Mutating a nanobody against very short patch repair endonuclease

The target is very short patch repair endonuclease from Gammaproteobacteria.

Target sequence: MDKESARSRNMKAIKNRDTKPEMQIRRALHAHGFRYRLSPPTIPGKPDLWLPAYHAAIFINGCFWHAHGCSLFRFPINNSEFWVPKLTGNATRDLQTYRTLYIKKIRTLVIWECALKGKHGISDILITTLIATWLKADQSCGFITCDGLTSGDTPDLKGMIGIIHTENQTNYLKS

Starting nanobody, numbered sequentially along the chain: EVQLVESGGGLVQAGGSLRLSCVASGIDIGDIALAWYRQPPGNERDWVATIIEELTFYADSVKGRFTVSRDNAKNTLYLQMNSLEPEDTATYYCWDYLNEIWGQGTLVTVSS

A model of the two together, with the target as the first chain:
């Protein structure tokens, strides 16, 4: 491997390390001609992206902070008196936010971090295709995980918020 | 209007047992995360237990002694407290994570 190729990969790694999952989504959407606005203060829950043409809000959720029942999240064993109320509260506030947006007729898409990272992360092309598919549909709610897109007409879809029954969560806290 | 009403508190001897109830109205408790907190005299409210669907979580100080449960048909959250100690003396509150509402509390006094 030549010196320029290794340096180029190192610069990409440094940029990717400094770039949050939301920047990955922003670049993909921009490259495909979608217009969005960042976190407008008038939209409840301060979504990561607001797409006025689709009346749609997009949330890009970290799986730990939002207690998503996937391979990237376990309830911490240590200091549970701090973490259980905090993470439970975060996930419950997410549901309240999505219900508020639904009442206001704002379409809501949740993109989970596990869709973007790790062994089970899906490609940028697939992520963009799934977002575009949902945006151009007429469903009010949806979420994207490493398993793809799920859509519906209610914010109460399983998978919109974290702490949705998973056998792994039970085993994690028993040990 | 959403309301939470605790009951079942009282005076109990150390080593005894007590079962607290929290009856909800205006919401369906089957759809939400719920918790028990307690406030010892002169102190802040401390987390005791949380229930989310089938999952239960407990503070270290009560593990093995306290059990949280719910009966969706009665719209009621329970806290079974066994092997009570004087340090368990507190006003006990239920908490609704979704609506961010406290009950009015029920006093538990554990005598030595």
């Amino acid at each position: 491997m030549d010196k320029e190729s290794a340096r180029s990969r190192n610069m990409k790694a440094i940029k990717n390390r400094d770039t949050k999952p939301e920047m990955q989504i922003r670049r993909a959407l921009h490259a495909h001609g979608f217009r969005y606005r960042l976190s407008p203060p008038t939209i409840p829950g301060k979504p990561d992206l607001w797409l006025p043409a689709y009346h749609a809000a997009i949330f890009i959720n970290g799986c730990f902070w939002h207690a998503h029942g996937c391979s990237l999240f376990r309830f911490p064993i240590n200091n549970s008196e701090f973490w259980v109320p905090k993470l439970t509260g975060n996930a419950t506030r997410d549901l309240q936010t999505y219900r508020t947006l639904y009442i206001k007729k704002i379409r809501t898409l949740v993109i989970w971090e596990c869709a973007l990272k790790g062994k089970h992360g899906i490609s940028d092309i697939l992520i963009t295709t799934l977002i575009a598919t949902w945006l151009k549909a007429d469903q009010s709610c949806g979420f994207i995980t490493c398993d793809g897109l799920t859509s519906g007409d209610t914010p109460d879809l399983k998978g919109m918020i974290g702490i949705i029954h998973t056998e792994n969560q039970t085993n994690y806290l028993k040990s | 209007e959403v309301q939470l009403v605790e009951s079942g508190g009282g005076l109990v001897q150390a080593g005894g047992s007590l079962r607290l109830s929290c009856v909800a109205s205006g919401i369906d408790i089957g759809d939400i995360a719920l918790a028990w907190y307690r406030q010892p005299p002169g102190n802040e409210r401390d987390w005791v237990a949380t229930i989310i669907e089938e999952l239960t979580f407990y503070a270290d100080s009560v593990k093995g002694r306290f059990t949280v449960s719910r009966d969706n048909a009665k719209n009621t959250l329970y806290l079974q407290m066994n092997s009570l100690e004087p340090e368990d003396t507190a006003t006990y509150y239920c908490w609704d994570y979704l609506n961010e509402i406290w009950g009015q509390g029920t006093l538990v006094t554990v005598s030595s």

All structures here are predicted, and every outcome is computed from them rather than measured.

Q: What happens with leucine in place of the nanobody's Ile52 and tyrosine in place of Phe57?

A: The mutant underperforms the starting design in silico. In CDR2, Ile52 rests against target Thr88 and Ile163, whereas leucine finds no stable partner. Tyr57 keeps phenylalanine's contacts with target Phe75 and Val84 but loses Leu173. Reduced nonpolar packing at either position could be responsible.

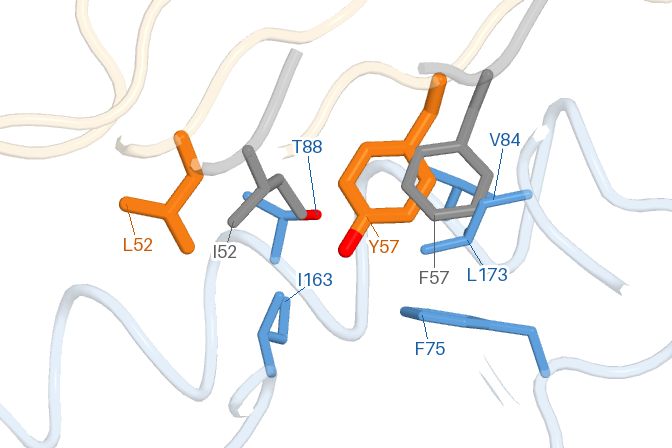
Leu52 and Tyr57 near target Phe75, Val84, Thr88 and Ile163, with old side chains gray, new ones orange and target residues blue. These views use one predicted model apiece and draw its polar contacts as dashes; some don't hold up in repeat predictions, and the text doesn't count them.

Q: How does alanine in place of Leu98 fare, with glutamine in place of Glu100?

A: It underperforms by a wide margin. Leu98, in CDR3, covers target Thr92, Leu95 and Gln96, while alanine only grazes target Arg99. Gln100 gains contact with target Gln96, but this probably cannot replace a bulky side chain lying along the helix.

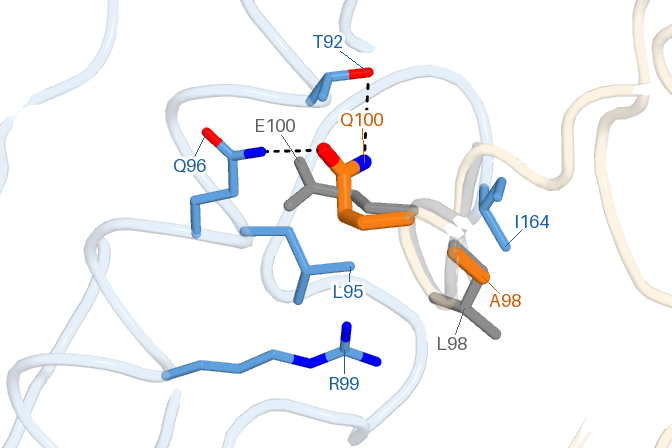
Ala98 and Gln100 near target Thr92, Leu95 and Gln96, with the old binder overlaid on the new pose.

Q: What about valine in place of Ala33, arginine in place of Ile52 and asparagine in place of Glu100?

A: This mutant falls far behind, and its placement on the target is uncertain. Ala33 and Glu100 originally make only glancing contacts. Putting a long, charged arginine where isoleucine meets target Thr88 and Ile163 is a plausible cause, though untested alone.

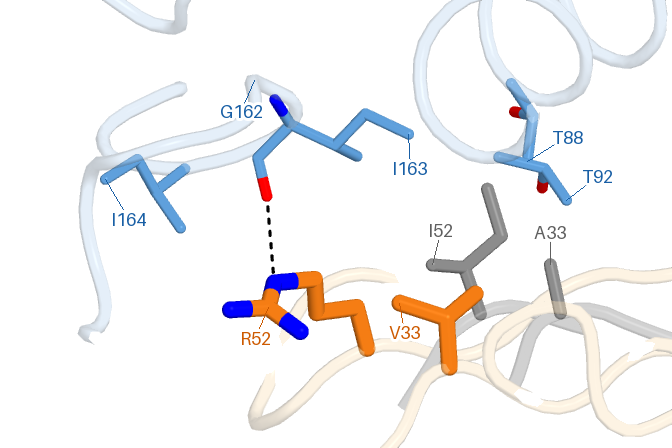
Arg52 and Val33 near target Thr88, Thr92 and Ile163.

Q: What follows from leucine in place of Glu53, aspartate in place of Glu54 and tyrosine in place of Phe57?

A: The mutant outperforms the start in silico and becomes the running best. Neither glutamate holds a steady contact. In a shifted pose, Leu53 meets target Leu95, Asp156 and Ile161, and Asp54 forms a salt bridge with target Lys158. Tyr57 stays on target Val84, trades Phe75 and Leu173 for Ile164 and Gln169, and hydrogen-bonds to the Ile164 backbone. The nanobody's Asp31 also gains a backbone hydrogen bond with target Arg99. Added nonpolar packing and polar pairing may both help, but no mutation can be credited separately.

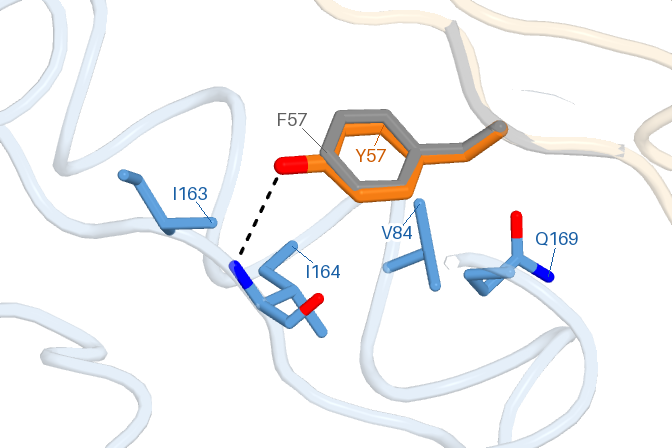
Tyr57 near target Val84, Ile164 and Gln169, with the old binder overlaid on the new pose.

Q: What do tryptophan in place of Ile32 and glutamine in place of Tyr97 do?

A: The mutant roughly ties the running best and is not kept. Ile32, in CDR1, just brushes target Arg99, whereas tryptophan sits on Thr92 as the pose moves. Gln97 exchanges the tyrosine's packing on target Pro85, Thr88 and Thr92 for a hydrogen bond to Thr88. A gain and a loss may be cancelling.

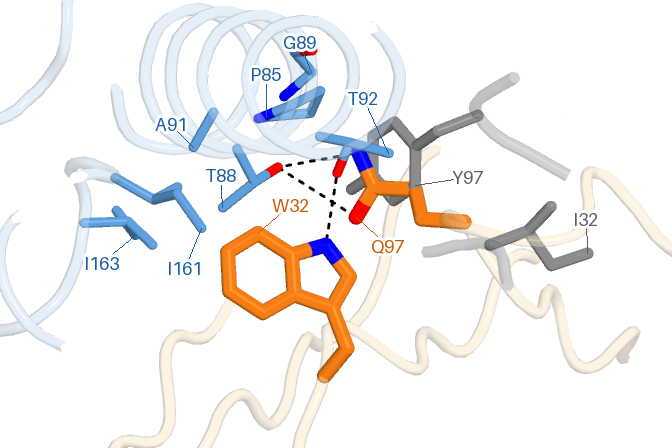
Gln97 and Trp32 near target Pro85, Thr88 and Thr92.

Q: And tryptophan in place of Asp54, with serine in place of Tyr57?

A: These underperform heavily, leaving no reliable model of the complex. Tryptophan cannot reproduce the salt bridge to target Lys158, and serine is probably too small to cover target Val84 and Ile164. Either loss might matter.

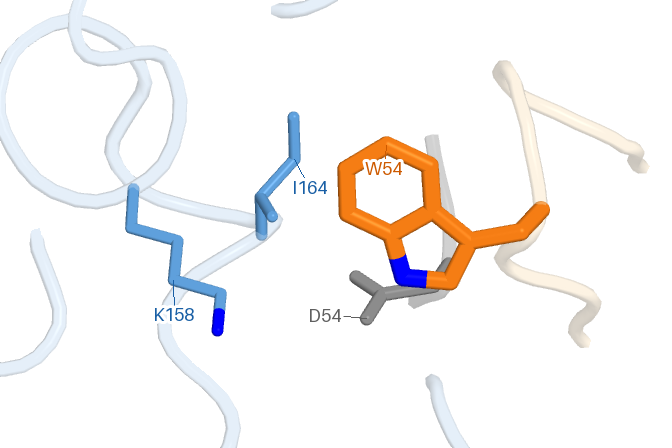
Trp54 near target Lys158 and Ile164.

Q: How does tryptophan in place of Ile32 fare alone?

A: It outperforms the running best in silico and is carried forward. Where isoleucine hardly reaches the target, the indole lies against target Ala91, Thr92, Leu95 and Ile161 and hydrogen-bonds to Thr92. A broad ring with a hydrogen-bond donor appears to suit this mostly nonpolar patch between helix and loop. The pose shifts, costing Asp31 its bond but giving Leu98 packing on target Leu95 and a backbone hydrogen bond with Gln96. The earlier tie now suggests that Gln97 offset the tryptophan's benefit.

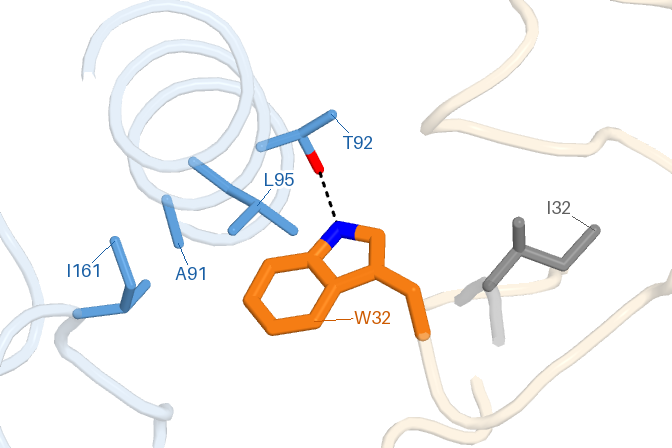
Trp32 near target Ala91, Thr92, Leu95 and Ile161, with the old binder overlaid on the new pose.

Q: What comes of methionine in place of Leu53, histidine in place of Tyr97 and aspartate in place of Glu100?

A: The result is a large drop. Met53 loses leucine's contact with target Ile163, and Asp100 loses a faint one with target Gln96. Tyr97 spans target Thr88, Gly89 and Thr92, but histidine retains only Thr92. As with glutamine, a smaller, more polar side chain may cover this helix less well, although the other mutations could contribute.

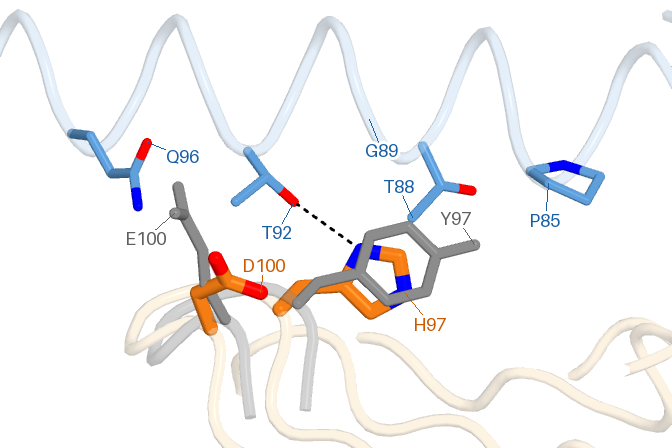
His97 and Asp100 near target Thr88, Gly89, Thr92 and Gln96.

Q: What about valine in place of both Leu53 and Thr56, plus isoleucine in place of Tyr57?

A: The mutant performs about level with the running best, which stays. Val53 loses target Ile163, and position 56 loses a backbone hydrogen bond with target Gln169. Ile57 gives up the bond to target Ile164 but nestles against Phe75, Val84 and Leu173. This nonpolar packing may compensate, suggesting that position 57 can do without an aromatic ring.

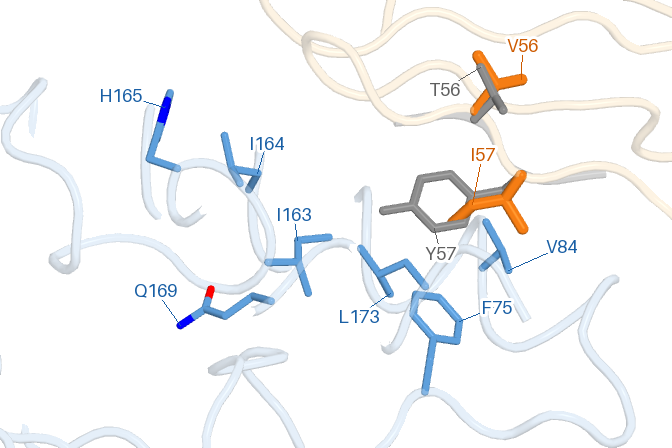
Ile57 and Val56 near target Phe75, Val84, Gln169 and Leu173.

Q: How does valine in place of Leu53 do with isoleucine in place of Leu98?

A: It underperforms sharply. Val53 again loses target Ile163, yet Ile98 keeps target Leu95 and the backbone bond with Gln96, and adds Thr92. The contacts do not explain so large a fall. Since Val53 also appears in the preceding tie, isoleucine's branching near the backbone is a suspect, though unproven.

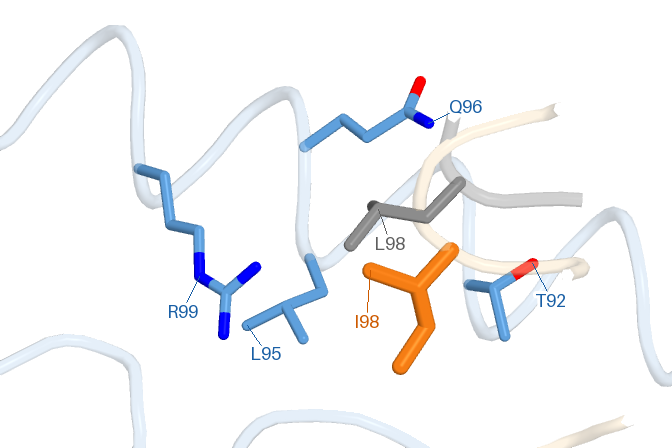
Ile98 near target Thr92, Leu95 and Gln96.

Q: What happens with glutamate in place of Trp32 and phenylalanine in place of Tyr57?

A: In silico, the mutant underperforms. Glu32 forms a salt bridge with target Arg99 but abandons the tryptophan's patch. Phe57 touches target Val84, Gln169 and Leu173, without the hydroxyl to bond to Ile164. The pose changes, and Leu98 loses its hold on the helix. Even with Asp54 pairing again with target Lys158, salt bridges seem not to repay these losses.

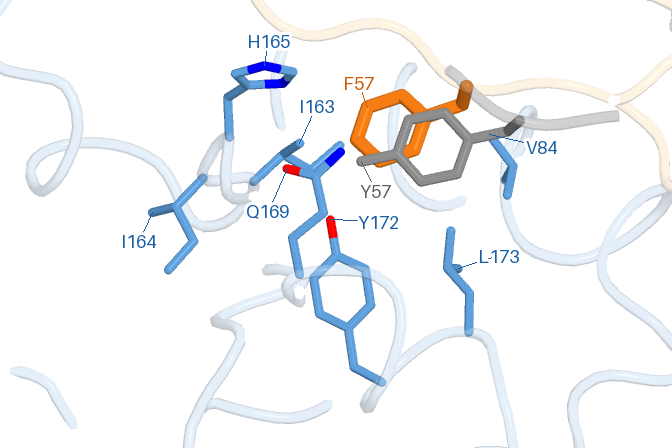
Phe57 near target Val84, Ile164, Gln169 and Leu173.

Q: What do tyrosine in place of Leu98 and lysine in place of Glu100 bring?

A: This mutant outperforms the running best in silico, and both mutations are kept. Tyr98 preserves leucine's contact with target Leu95 and the backbone bond with Gln96, while extending its packing over Thr92, Gln96 and Arg99. A flat ring can plausibly lie along the carbon stretches of these polar side chains. Lys100 has no steady partner, so tyrosine is the likelier contributor, but the charge reversal may also count.

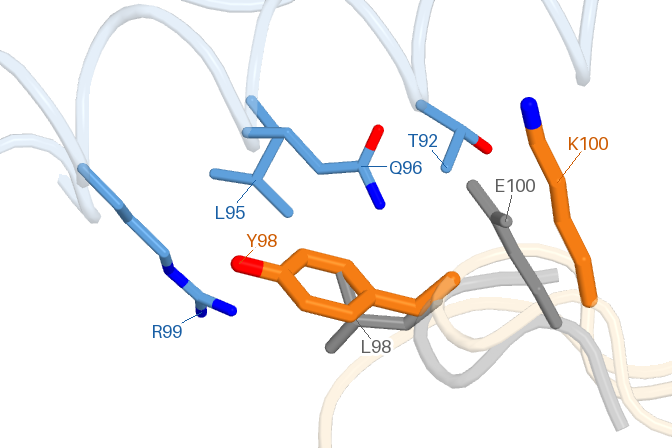
Tyr98 and Lys100 near target Thr92, Leu95, Gln96 and Arg99.

Q: What is the effect of asparagine in place of Trp32?

A: The mutant underperforms by a large margin. Asparagine merely skims target Arg99, giving up the packing on Ala91, Thr92, Leu95 and Ile161 and the hydrogen bond to Thr92. The pose moves, and framework Trp47 loses target Ser80. This single mutation confirms the tryptophan's importance in the models, probably because a small amide cannot span the patch.

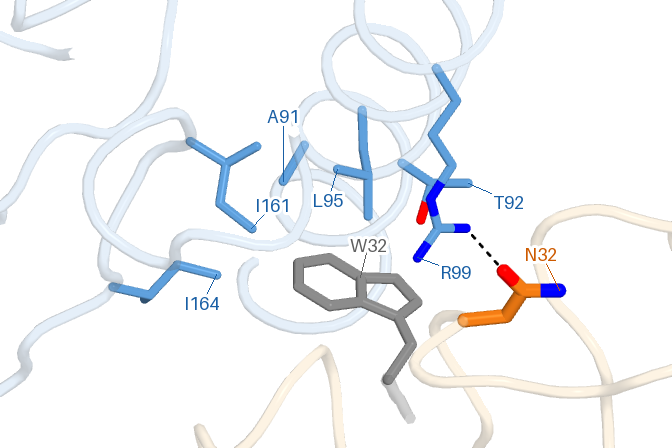
Asn32 near target Ala91, Thr92, Leu95, Arg99 and Ile161.

Q: How about phenylalanine in place of Tyr57 and valine in place of Tyr98?

A: The pair underperforms the running best. Tyr57 by now touches only target Val84, and phenylalanine adds Phe75, Ile163 and Leu173. Val98 keeps the backbone bond with target Gln96 but none of the ring's packing. The exposed helix surface probably costs more than position 57 gains.

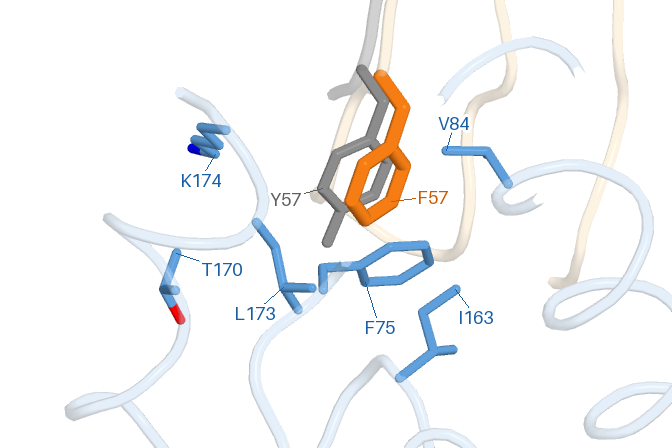
Phe57 near target Phe75, Val84, Ile163 and Leu173.

Q: What results from tyrosine in place of Thr50, asparagine in place of Ala59 and tryptophan in place of Tyr98?

A: The mutant does far worse in silico, with no dependable pose. Thr50 and Ala59 normally sit against target Val84 and Glu81, and Tyr98 lies further along the helical face. All three replacements are larger, so crowding is possible, but its source cannot be located.

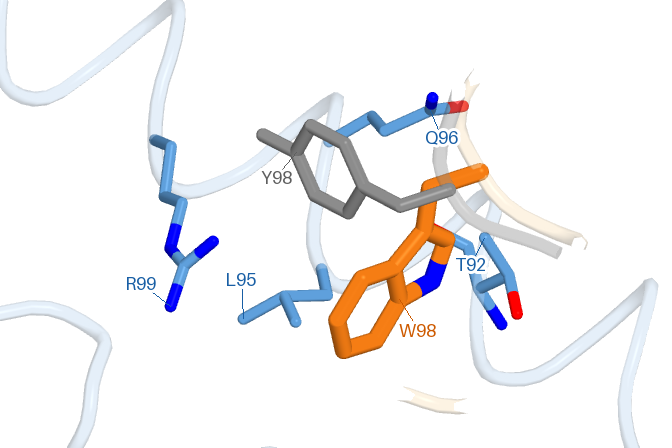
Trp98 near target Thr92, Leu95, Gln96 and Arg99, with the mutant overlaid on the earlier design's pose.

Q: What about asparagine in place of Trp32, glutamate in place of Asp54 and phenylalanine in place of Tyr57?

A: It underperforms greatly. Asn32 again vacates the tryptophan's patch, position 54 lacks a stable partner before and after, and Phe57 adds target Leu173 to Val84. In the altered pose, Trp47, Ile52 and Asp60 of the nanobody lose contacts. Asn32 alone causes a large drop, so it could account for this one.

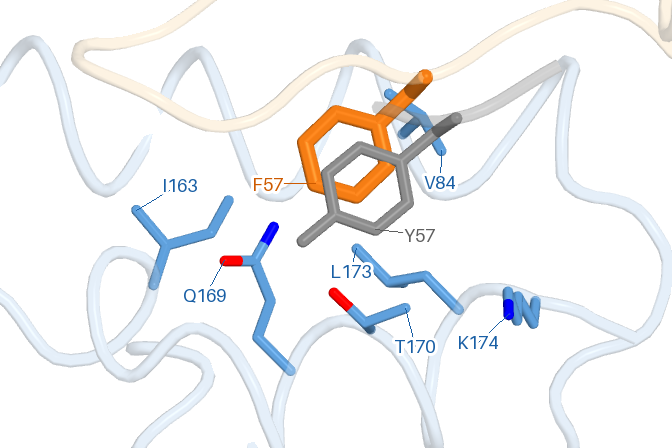
Phe57 near target Val84 and Leu173.

Q: How do glutamine in place of Tyr57 and alanine in place of Tyr97 fare?

A: They leave the mutant far behind, and the complex cannot be modelled with confidence. The mutations remove the rings resting on target Val84 and on target Thr88 and Thr92. A polar amide and a methyl group are probably poor substitutes, though their effects cannot be separated.

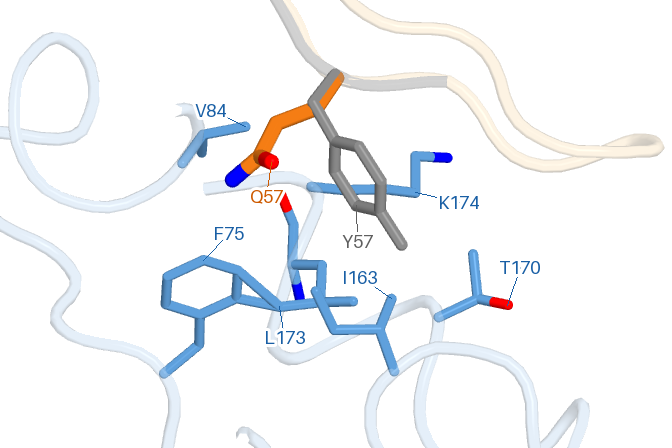
Gln57 near target Phe75, Val84 and Leu173, with the mutant overlaid on the earlier design's pose.

The best design overall carries Trp32, Leu53, Asp54, Tyr57, Tyr98 and Lys100. It far outperforms the start in silico, and its interface is predicted with confidence.

Final sequence: EVQLVESGGGLVQAGGSLRLSCVASGIDIGDWALAWYRQPPGNERDWVATIILDLTYYADSVKGRFTVSRDNAKNTLYLQMNSLEPEDTATYYCWDYYNKIWGQGTLVTVSS

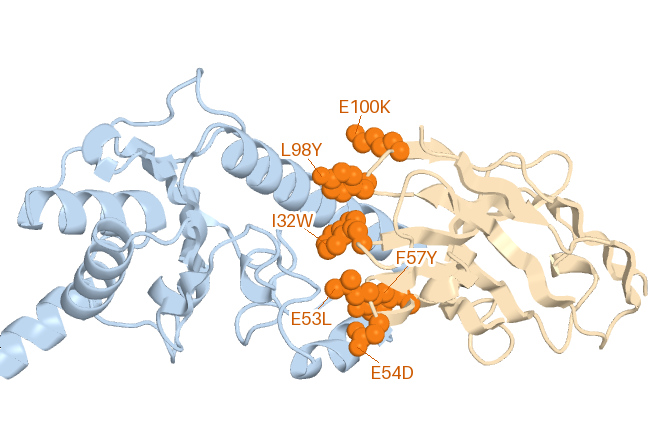
The final complex, with the target pale blue, the nanobody pale orange and side chains that differ from the start as orange spheres.

The predictions favor a binder that covers the target's helical face from Ser80 to Arg99 with broad side chains and reaches the loop at Ile161 and Ile163. The firmest preference is tryptophan at binder position 32, packing between helix and loop and hydrogen-bonding to target Thr92. Tyrosine is favored at 97, over target Thr88 and Thr92, and probably at 98, along target Thr92, Leu95, Gln96 and Arg99. Position 57 appears to need a sizeable, largely nonpolar group on target Val84, with tyrosine retained and isoleucine tolerated in one combination.

Supporting contacts come from the binder's Trp47 on target Ser80, Glu81, Val84 and Pro85, Thr50 on Val84, Ile52 on Thr88, Leu55 on Ile163, and Ala59 and the Asp60 backbone on Glu81. Leu53, Asp54 and Lys100 make no steady contacts in the final model, so their individual value is uncertain.

The predictions disfavor asparagine at 32. With less certainty, because the mutations come in groups, they also disfavor glutamate at 32, smaller or more polar replacements at 97, alanine, valine or isoleucine at 98, serine or glutamine at 57, leucine or arginine at 52, and enlarging 50, 59 and 98 together.